Q: The target is curlin subunit CsgB from Alishewanella, possibly a single domain of it: MGVAEVSANDASISLAQLLDRHGNSNALVILQRGTVNSADVTQSGLANVAELQQIGMLNEIALQQAGVGNQASVRQVGFGNQANLAQLGNANAISLEQWGGQSFDLTQIGNGIEISIVQY

The starting binder is a nanobody, numbered sequentially along its chain: QVQLQESGGGLVQAGGSLRLSCTYSGQGFREYSFGWFRQAPGKERETVATIYYDGVTTQYADAVKGRFTISRDNAKDTVYLEMNSLKPEDTAVYYCASIKRLGPFSREMNWGQGTQVTVSS

Backbone model:
Amino acid sequence: MGVAEVSANDASISLAQLLDRHGNSNALVILQRGTVNSADVTQSGLANVAELQQIGMLNEIALQQAGVGNQASVRQVGFGNQANLAQLGNANAISLEQWGGQSFDLTQIGNGIEISIVQY
Amino acid sequence: QVQLQESGGGLVQAGGSLRLSCTYSGQGFREYSFGWFRQAPGKERETVATIYYDGVTTQYADAVKGRFTISRDNAKDTVYLEMNSLKPEDTAVYYCASIKRLGPFSREMNWGQGTQVTVSS
């Protein structure tokens, strides 16, 4: 045998393990400006990205991302917006804008599901 | 049942003033935070001013800062919007809304019927 195929965790890292260590982290950016804005985020898995912005009073986001490569962008402006979102699977995407007094619930189950919503 | 009724709208010339009232009927006025919203013809509804249930914490849209003041009177179960230096761009139906948090992702939100404000040149 020319090359021994030892799968040692220190000497050989699979491509998936390397990406997990250096480029596949979950990412979360939250901007909250105002009064009593609340965001509850759970990210499990790899390379899930969430960008959340709450500007105003009493805005609320719940976001669950479970899987690989899910993307969420949520912007709430005003008073009393609620968003309850779950992405279960891979490569799902949601973009949501709410402009005051809006409520939105969505669960994406699957792969590659994309939705973009603006509520006034 | 909670009911909100706006009043005080009308026709006013640019540069003038109006005071809107939102009268709350029901239990527990002090537990609610309130907001004033407006919707101009052909436009989406937008938040104008908000007041937290503490009666002190307020926020305003950039377009009305320095001109509008929100306040509340817990003895009269009423929320006010004092509008000064009115511009034609302020022409809209103005709505009052109330919100009370009931728990995580649970809230009671109520809307009034609206009052027309028209600002002429």
């Amino acid at each position: 045998m020319g090359v021994a195929e030892v799968s040692a965790n220190d000497a050989s890292i699979s491509l998936a393990q390397l990406l997990d260590r250096h480029g596949n982290s979950n990412a979360l950016v939250i901007l909250q400006r105002g009064t009593v804005n609340s965001a509850d985020v759970t990210q499990s898995g790899l390379a899930n990205v969430a960008e959340l912005q709450q500007i105003g009073m009493l805005n609320e986001i719940a976001l669950q991302q479970a899987g690989v490569g899910n993307q969420a962008s949520v912007r709430q402006v005003g008073f009393g917006n609620q968003a309850n979102l779950a992405q279960l699977g891979n490569a799902n995407a949601i973009s949501l804008e709410q402009w005051g007094g809006q409520s939105f619930d969505l669960t994406q189950i699957g792969n590659g599901i994309e939705i973009s919503i603006v509520q006034y | 049942q909670v009911q909100l009724q706006e009043s005080g709208g009308g026709l006013v010339q640019a540069g003038g003033s109006l005071r809107l009232s939102c009268t709350y009927s029901g239990q527990g006025f002090r537990e609610y935070s309130f907001g004033w919203f407006r919707q101009a013809p052909g436009k989406e509804r937008e938040t104008v001013a908000t007041i937290y249930y503490d009666g002190v914490t307020t926020q305003y849209a950039d377009a009305v800062k320095g001109r509008f003041t929100i306040s509340r009177d817990n003895a009269k179960d009423t929320v006010y919007l004092e509008m000064n230096s009115l511009k034609p761009e302020d022409t809209a139906v103005y709505y009052c809304a109330s919100i009370k948090r009931l728990g995580p992702f649970s809230r009671e939100m109520n809307w009034g019927q609206g009052t027309q404000v028209t600002v002429s040149s």

A: All structures and binding effects here are computed predictions, not experimental findings.

Q: In the first trial, is predicted binding gained or reduced with I51->W in the binder's CDR2?

A: Greatly reduced. I51 only grazes the target's M57, and the tryptophan variant has no reliable docked position. So slight a contact does not explain the loss, though the bulky ring may disturb the nanobody's own packing.

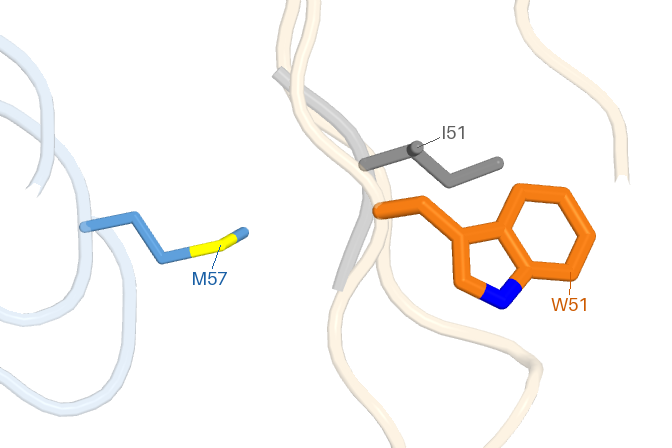
Close-up of I51->W near the target's M57, with the old side chain gray, the new one orange and target residues blue. The close-ups each come from a single predicted structure, whose polar contacts are dashed; some don't hold up in repeat predictions, and the text doesn't count them.

Q: Is the Y52->L variant, also in CDR2, predicted to bind better, worse or the same as the running best?

A: Far worse. Y52 lies against the target's loop residues T35, V36, M57 and L58. With leucine, the model cannot place the binder with confidence. Leucine is hydrophobic too, but probably lacks the broad, flat face needed to span this patch.

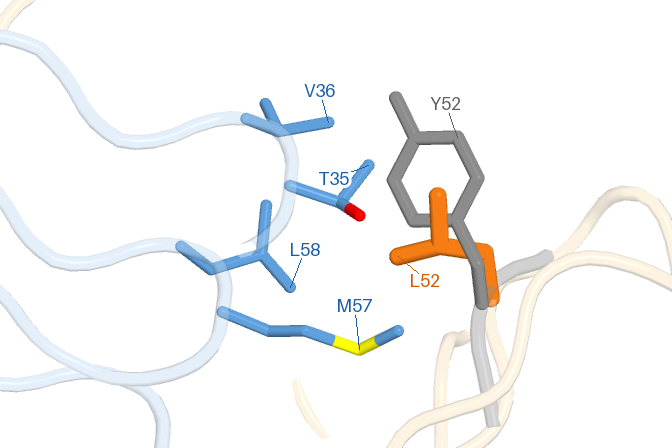
Y52->L beside the target's T35, V36, M57 and L58.

Q: Does the Y52->V variant bind more tightly than the running best in the model?

A: No, it is predicted to bind much less tightly, and no dependable complex emerges. Valine is shorter still, so both results suggest that a small aliphatic group cannot cover the surface that tyrosine does.

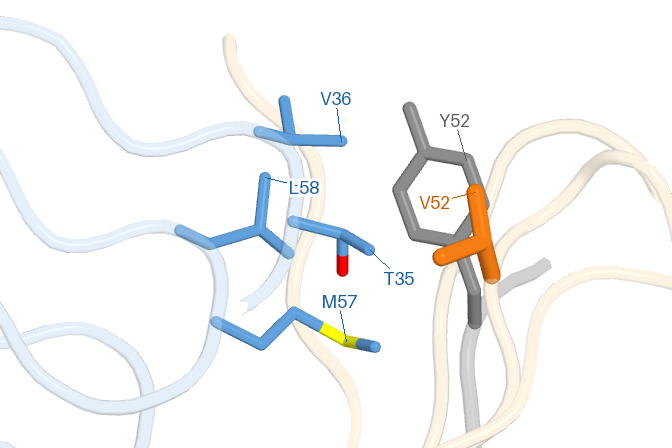
Y52->V with the target's T35, V36, M57 and L58.

Q: Does P104->R + R107->S, in CDR3, make the binder less effective?

A: Yes, far less effective by prediction. P104 has no consistent target contact, whereas R107 hydrogen-bonds to the backbone of the target's G80 and Q102 and rests against its Q82. The variant's placement is uncertain. Serine probably cannot reach those partners, but this trial cannot separate the two replacements.

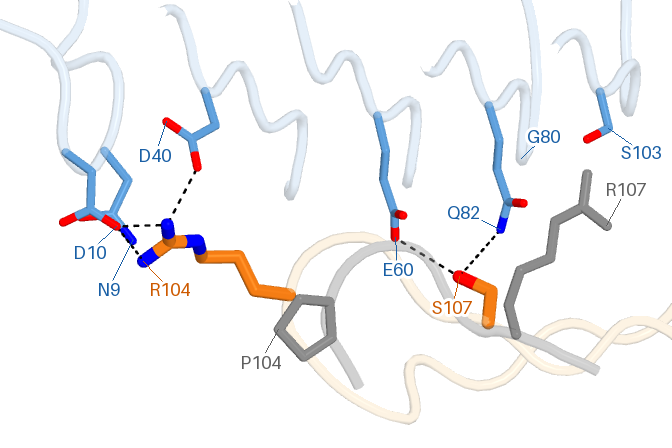
P104->R + R107->S, with target residues including D40, E60, G80 and Q82.

Q: What's the predicted verdict on Y52->K + S106->F, in CDR2 and CDR3?

A: Unfavorable: much weaker computed binding, with no trustworthy pose. Lysine puts a flexible, charged chain where tyrosine covers a largely nonpolar patch, and phenylalanine adds bulk where S106 just brushes the target's Q82. The other Y52 results make lysine a suspect, though either replacement could contribute.

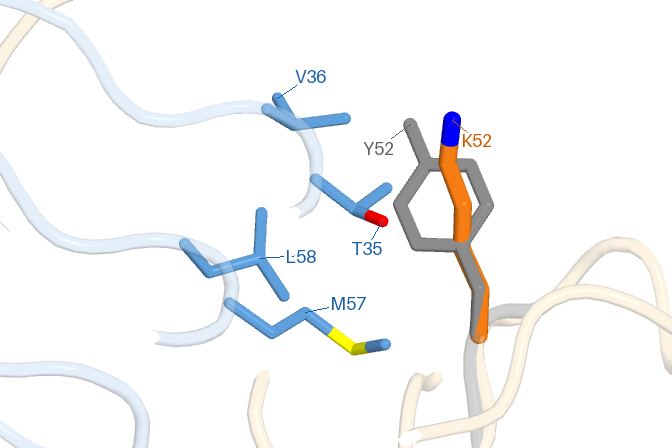
Y52->K laid onto the earlier design's pose, beside the target's T35, V36, M57 and L58.

Q: How does I99->L + F105->L, in CDR3, affect the predicted favorability of binding?

A: It goes up, and this variant becomes the running best. L99 keeps isoleucine's contacts with the target's L58 and F79 and adds G80. F105 lies against the target's D40, E60, I61 and A62, while L105 touches E60, A62 and N84. The binder's backbone at this position keeps its hydrogen bond to Q82 and gains one to E60. Elsewhere, the binder's R101 loses its contact with the target's L58.

The smaller side chain at 105 may let CDR3 settle closer to the target's strands, but neither leucine can be credited alone.

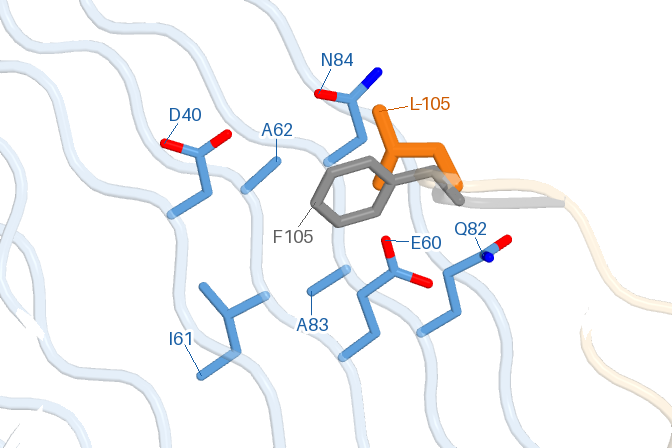
F105->L among target residues including E60, A62, Q82 and N84.

Q: With both leucines carried forward, is predicted binding gained or reduced with S33->G in CDR1?

A: Sharply reduced. S33 sits against the target's F79, which glycine scarcely reaches, and the binder's R107 also loses its hydrogen bond to the backbone of the target's Q102. Removing the side chain probably leaves a gap beside the aromatic ring and may loosen the loop.

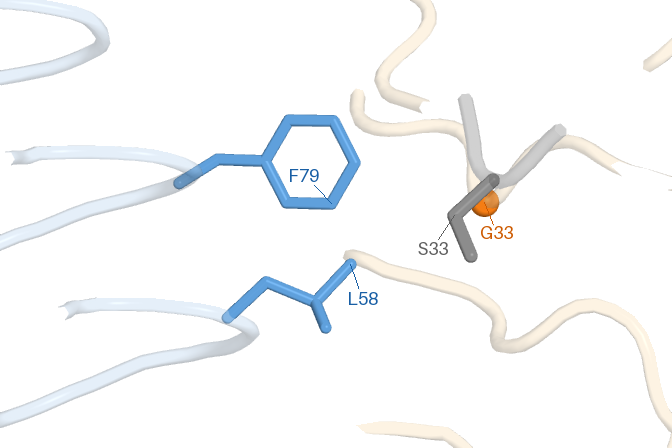
S33->G near the target's L58 and F79.

Q: Is S33->I predicted to be better, worse or the same as the running best?

A: Much worse, and the model finds no convincing way to dock it. Isoleucine might seem a good partner for the target's F79, but its branched side chain may crowd the space that serine occupies. Together with glycine, this suggests a narrow size preference.

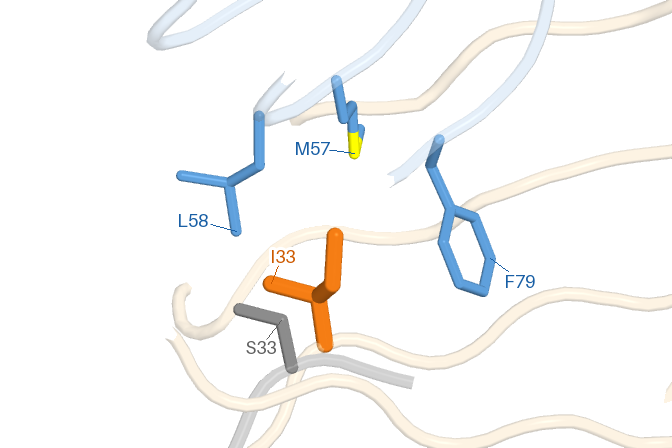
S33->I beside the target's M57, L58 and F79.

Q: Is the M109->S variant, in CDR3, expected to bind more tightly than the running best?

A: No, it is expected to bind far less tightly. M109 nestles against the target's F79 and G101, and with serine the complex is poorly defined. A short, polar side chain probably cannot replace methionine's long, pliable nonpolar surface against that ring.

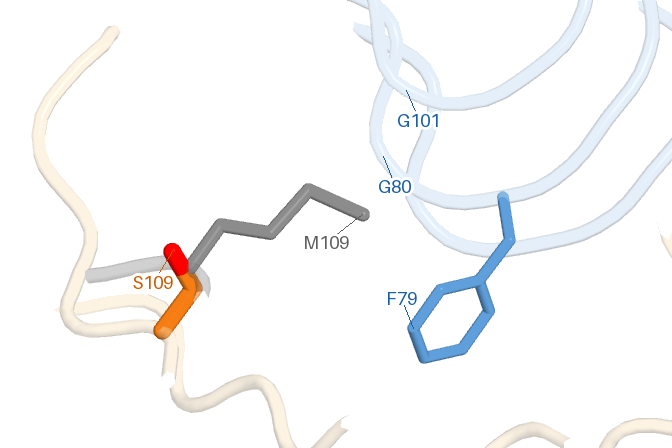
M109->S with the target's F79, G80 and G101.

Q: Does T57->E, in CDR2, make the binder less effective?

A: No, it is predicted to be more effective, and it becomes the running best. Threonine and glutamate both rest against the target's T35. Glutamate adds length and a negative charge, but no new hydrogen bond or salt bridge appears, so the contacts leave the gain unexplained.

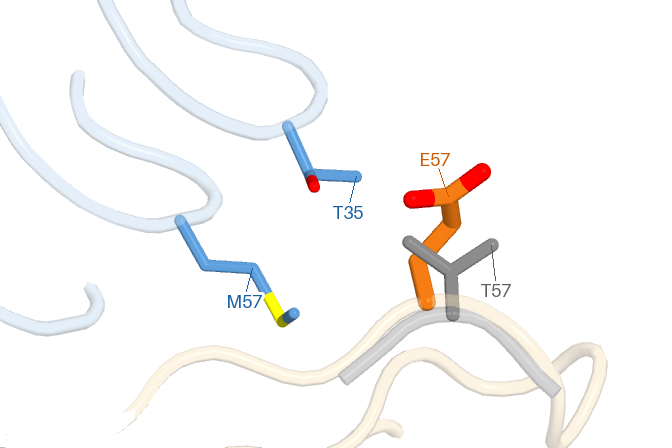
T57->E near the target's T35 and M57.

Q: With E57 carried forward too, what's the predicted verdict on T58->I + L99->N, in CDR2 and CDR3?

A: Unfavorable: computed binding is far weaker, and the binder cannot be positioned reliably. Its T58 only skims the target's M57, whereas its L99 fits against the target's L58, F79 and G80. Putting a polar amide into that hydrophobic contact is the likelier cause, although neither replacement is tested alone.

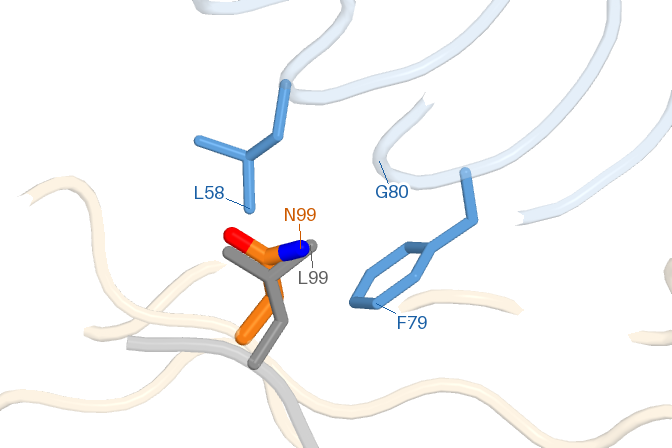
L99->N beside the target's L58, F79 and G80.

Q: How does P104->R on its own affect the predicted favorability of binding?

A: It is essentially unaffected, so the running best stays. Proline now lightly touches the target's E60, while arginine forms a salt bridge with the target's D40. The cost of stripping water from the charges, or of losing proline's rigidity, may offset that attraction. This tolerance also points to R107->S as the cause of the earlier paired loss, though the surrounding design has since changed.

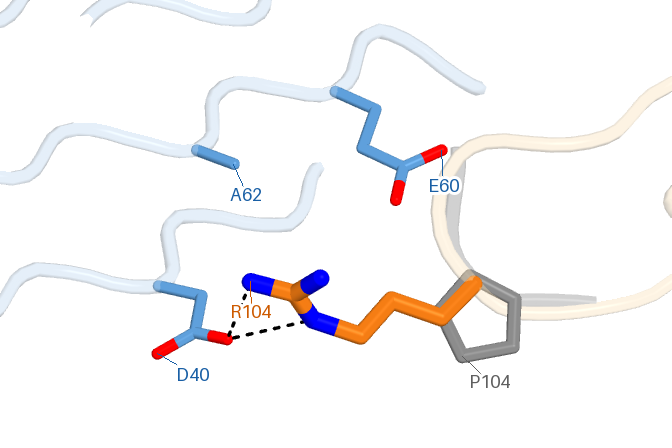
P104->R near the target's D40, E60 and A62.

Q: Is predicted binding gained or reduced with R101->K in CDR3?

A: Neither; it is about the same, and R101 stays. In the running best, arginine makes only glancing contact with the target's S38 and E60, whereas lysine forms a salt bridge with E60. The positive charge is preserved, and the ion pair apparently adds little.

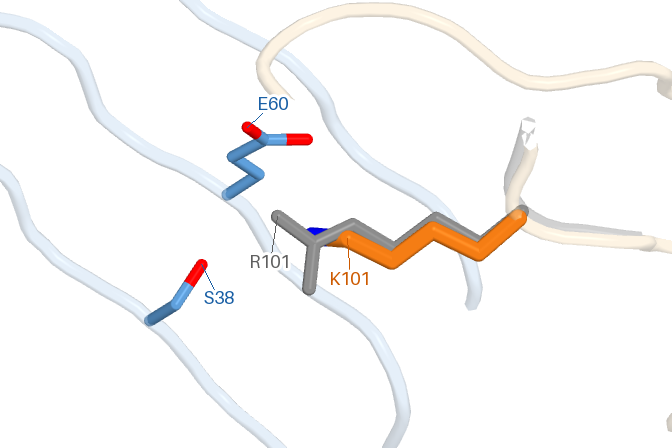
R101->K beside the target's S38 and E60.

Q: Is G35->T, in the binder's CDR1, predicted to be better, worse or the same as the running best?

A: Far worse, with no credible binding arrangement. G35 is at the very edge of contact with the target's F79. Having no side chain, it may leave room for that ring or for neighboring binder residues, room that threonine would take away.

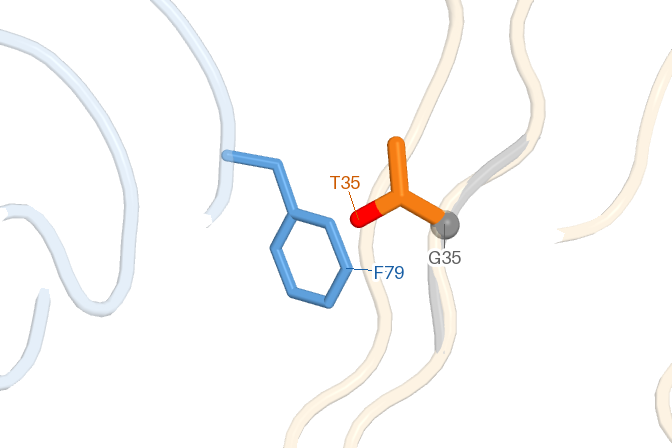
G35->T laid onto the earlier design's pose, next to the target's F79.

Q: Does the P104->K variant bind more tightly than the running best in the model?

A: No, it is predicted to bind about as tightly, so proline stays. In place of proline's faint contact with the target's E60, lysine lies against the target's D40 and forms a salt bridge with it. As with arginine, pairing with this acid brings no clear benefit.

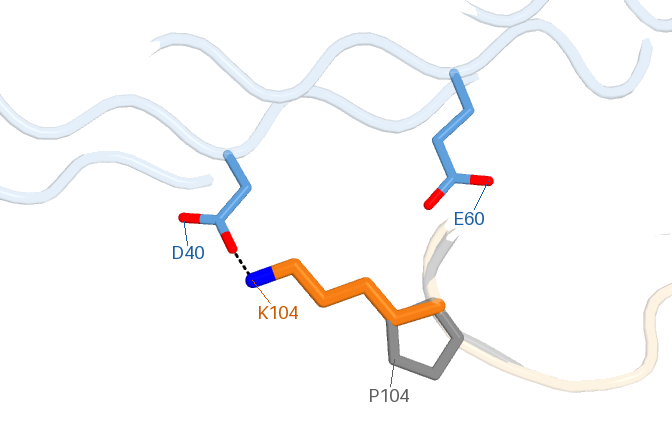
P104->K with the target's D40 and E60.

Q: Which design is best overall?

A: The one carrying T57->E + I99->L + F105->L. It is predicted to bind far better than the start, although its modelled interface is only moderately confident.

Its sequence is: QVQLQESGGGLVQAGGSLRLSCTYSGQGFREYSFGWFRQAPGKERETVATIYYDGVETQYADAVKGRFTISRDNAKDTVYLEMNSLKPEDTAVYYCASLKRLGPLSREMNWGQGTQVTVSS

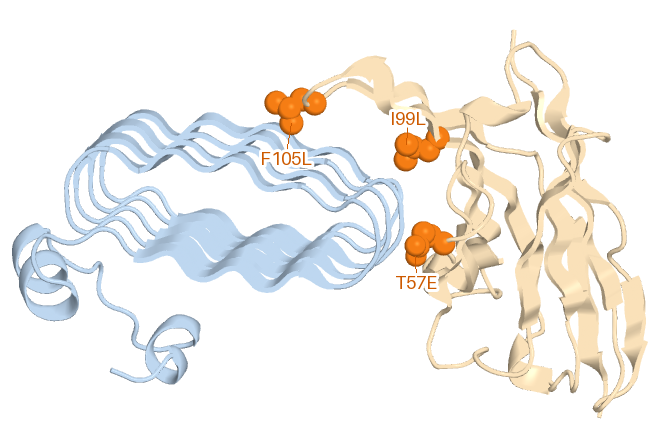
The whole final complex, with the target pale blue, the binder pale orange and the side chains that differ from the start as orange spheres.

Q: What does this target want from a binder?

A: The predictions favor close, mostly nonpolar packing around the target's F79 and its M57 and L58 loop. F79 is surrounded by the binder's S33, T50, L99 and M109 and the framework residue F37, though T50 and F37 are never varied. The preferred side chains are a small serine at 33, a branched hydrophobic residue at 99 and a long nonpolar one at 109, with glycine kept at 35. In CDR2, tyrosine at 52 spans the target's T35, V36, M57 and L58, glutamate is favored over threonine at 57, and the unvaried Q59 hydrogen-bonds to the target's T35.

Along the target's strands, the predictions favor leucine at binder position 105, in combination with L99, with its backbone hydrogen-bonded to the target's E60. They also support keeping R107, which reaches the backbone of the target's G80.

They argue against adding bulk at binder positions 33, 35 or 51, removing the side chain at 33, giving up the aromatic ring at 52, or putting small polar residues at 109 and probably 99 and 107. Salt bridges from positions 101 and 104 to the target's E60 and D40 are tolerated, but bring no clear predicted gain.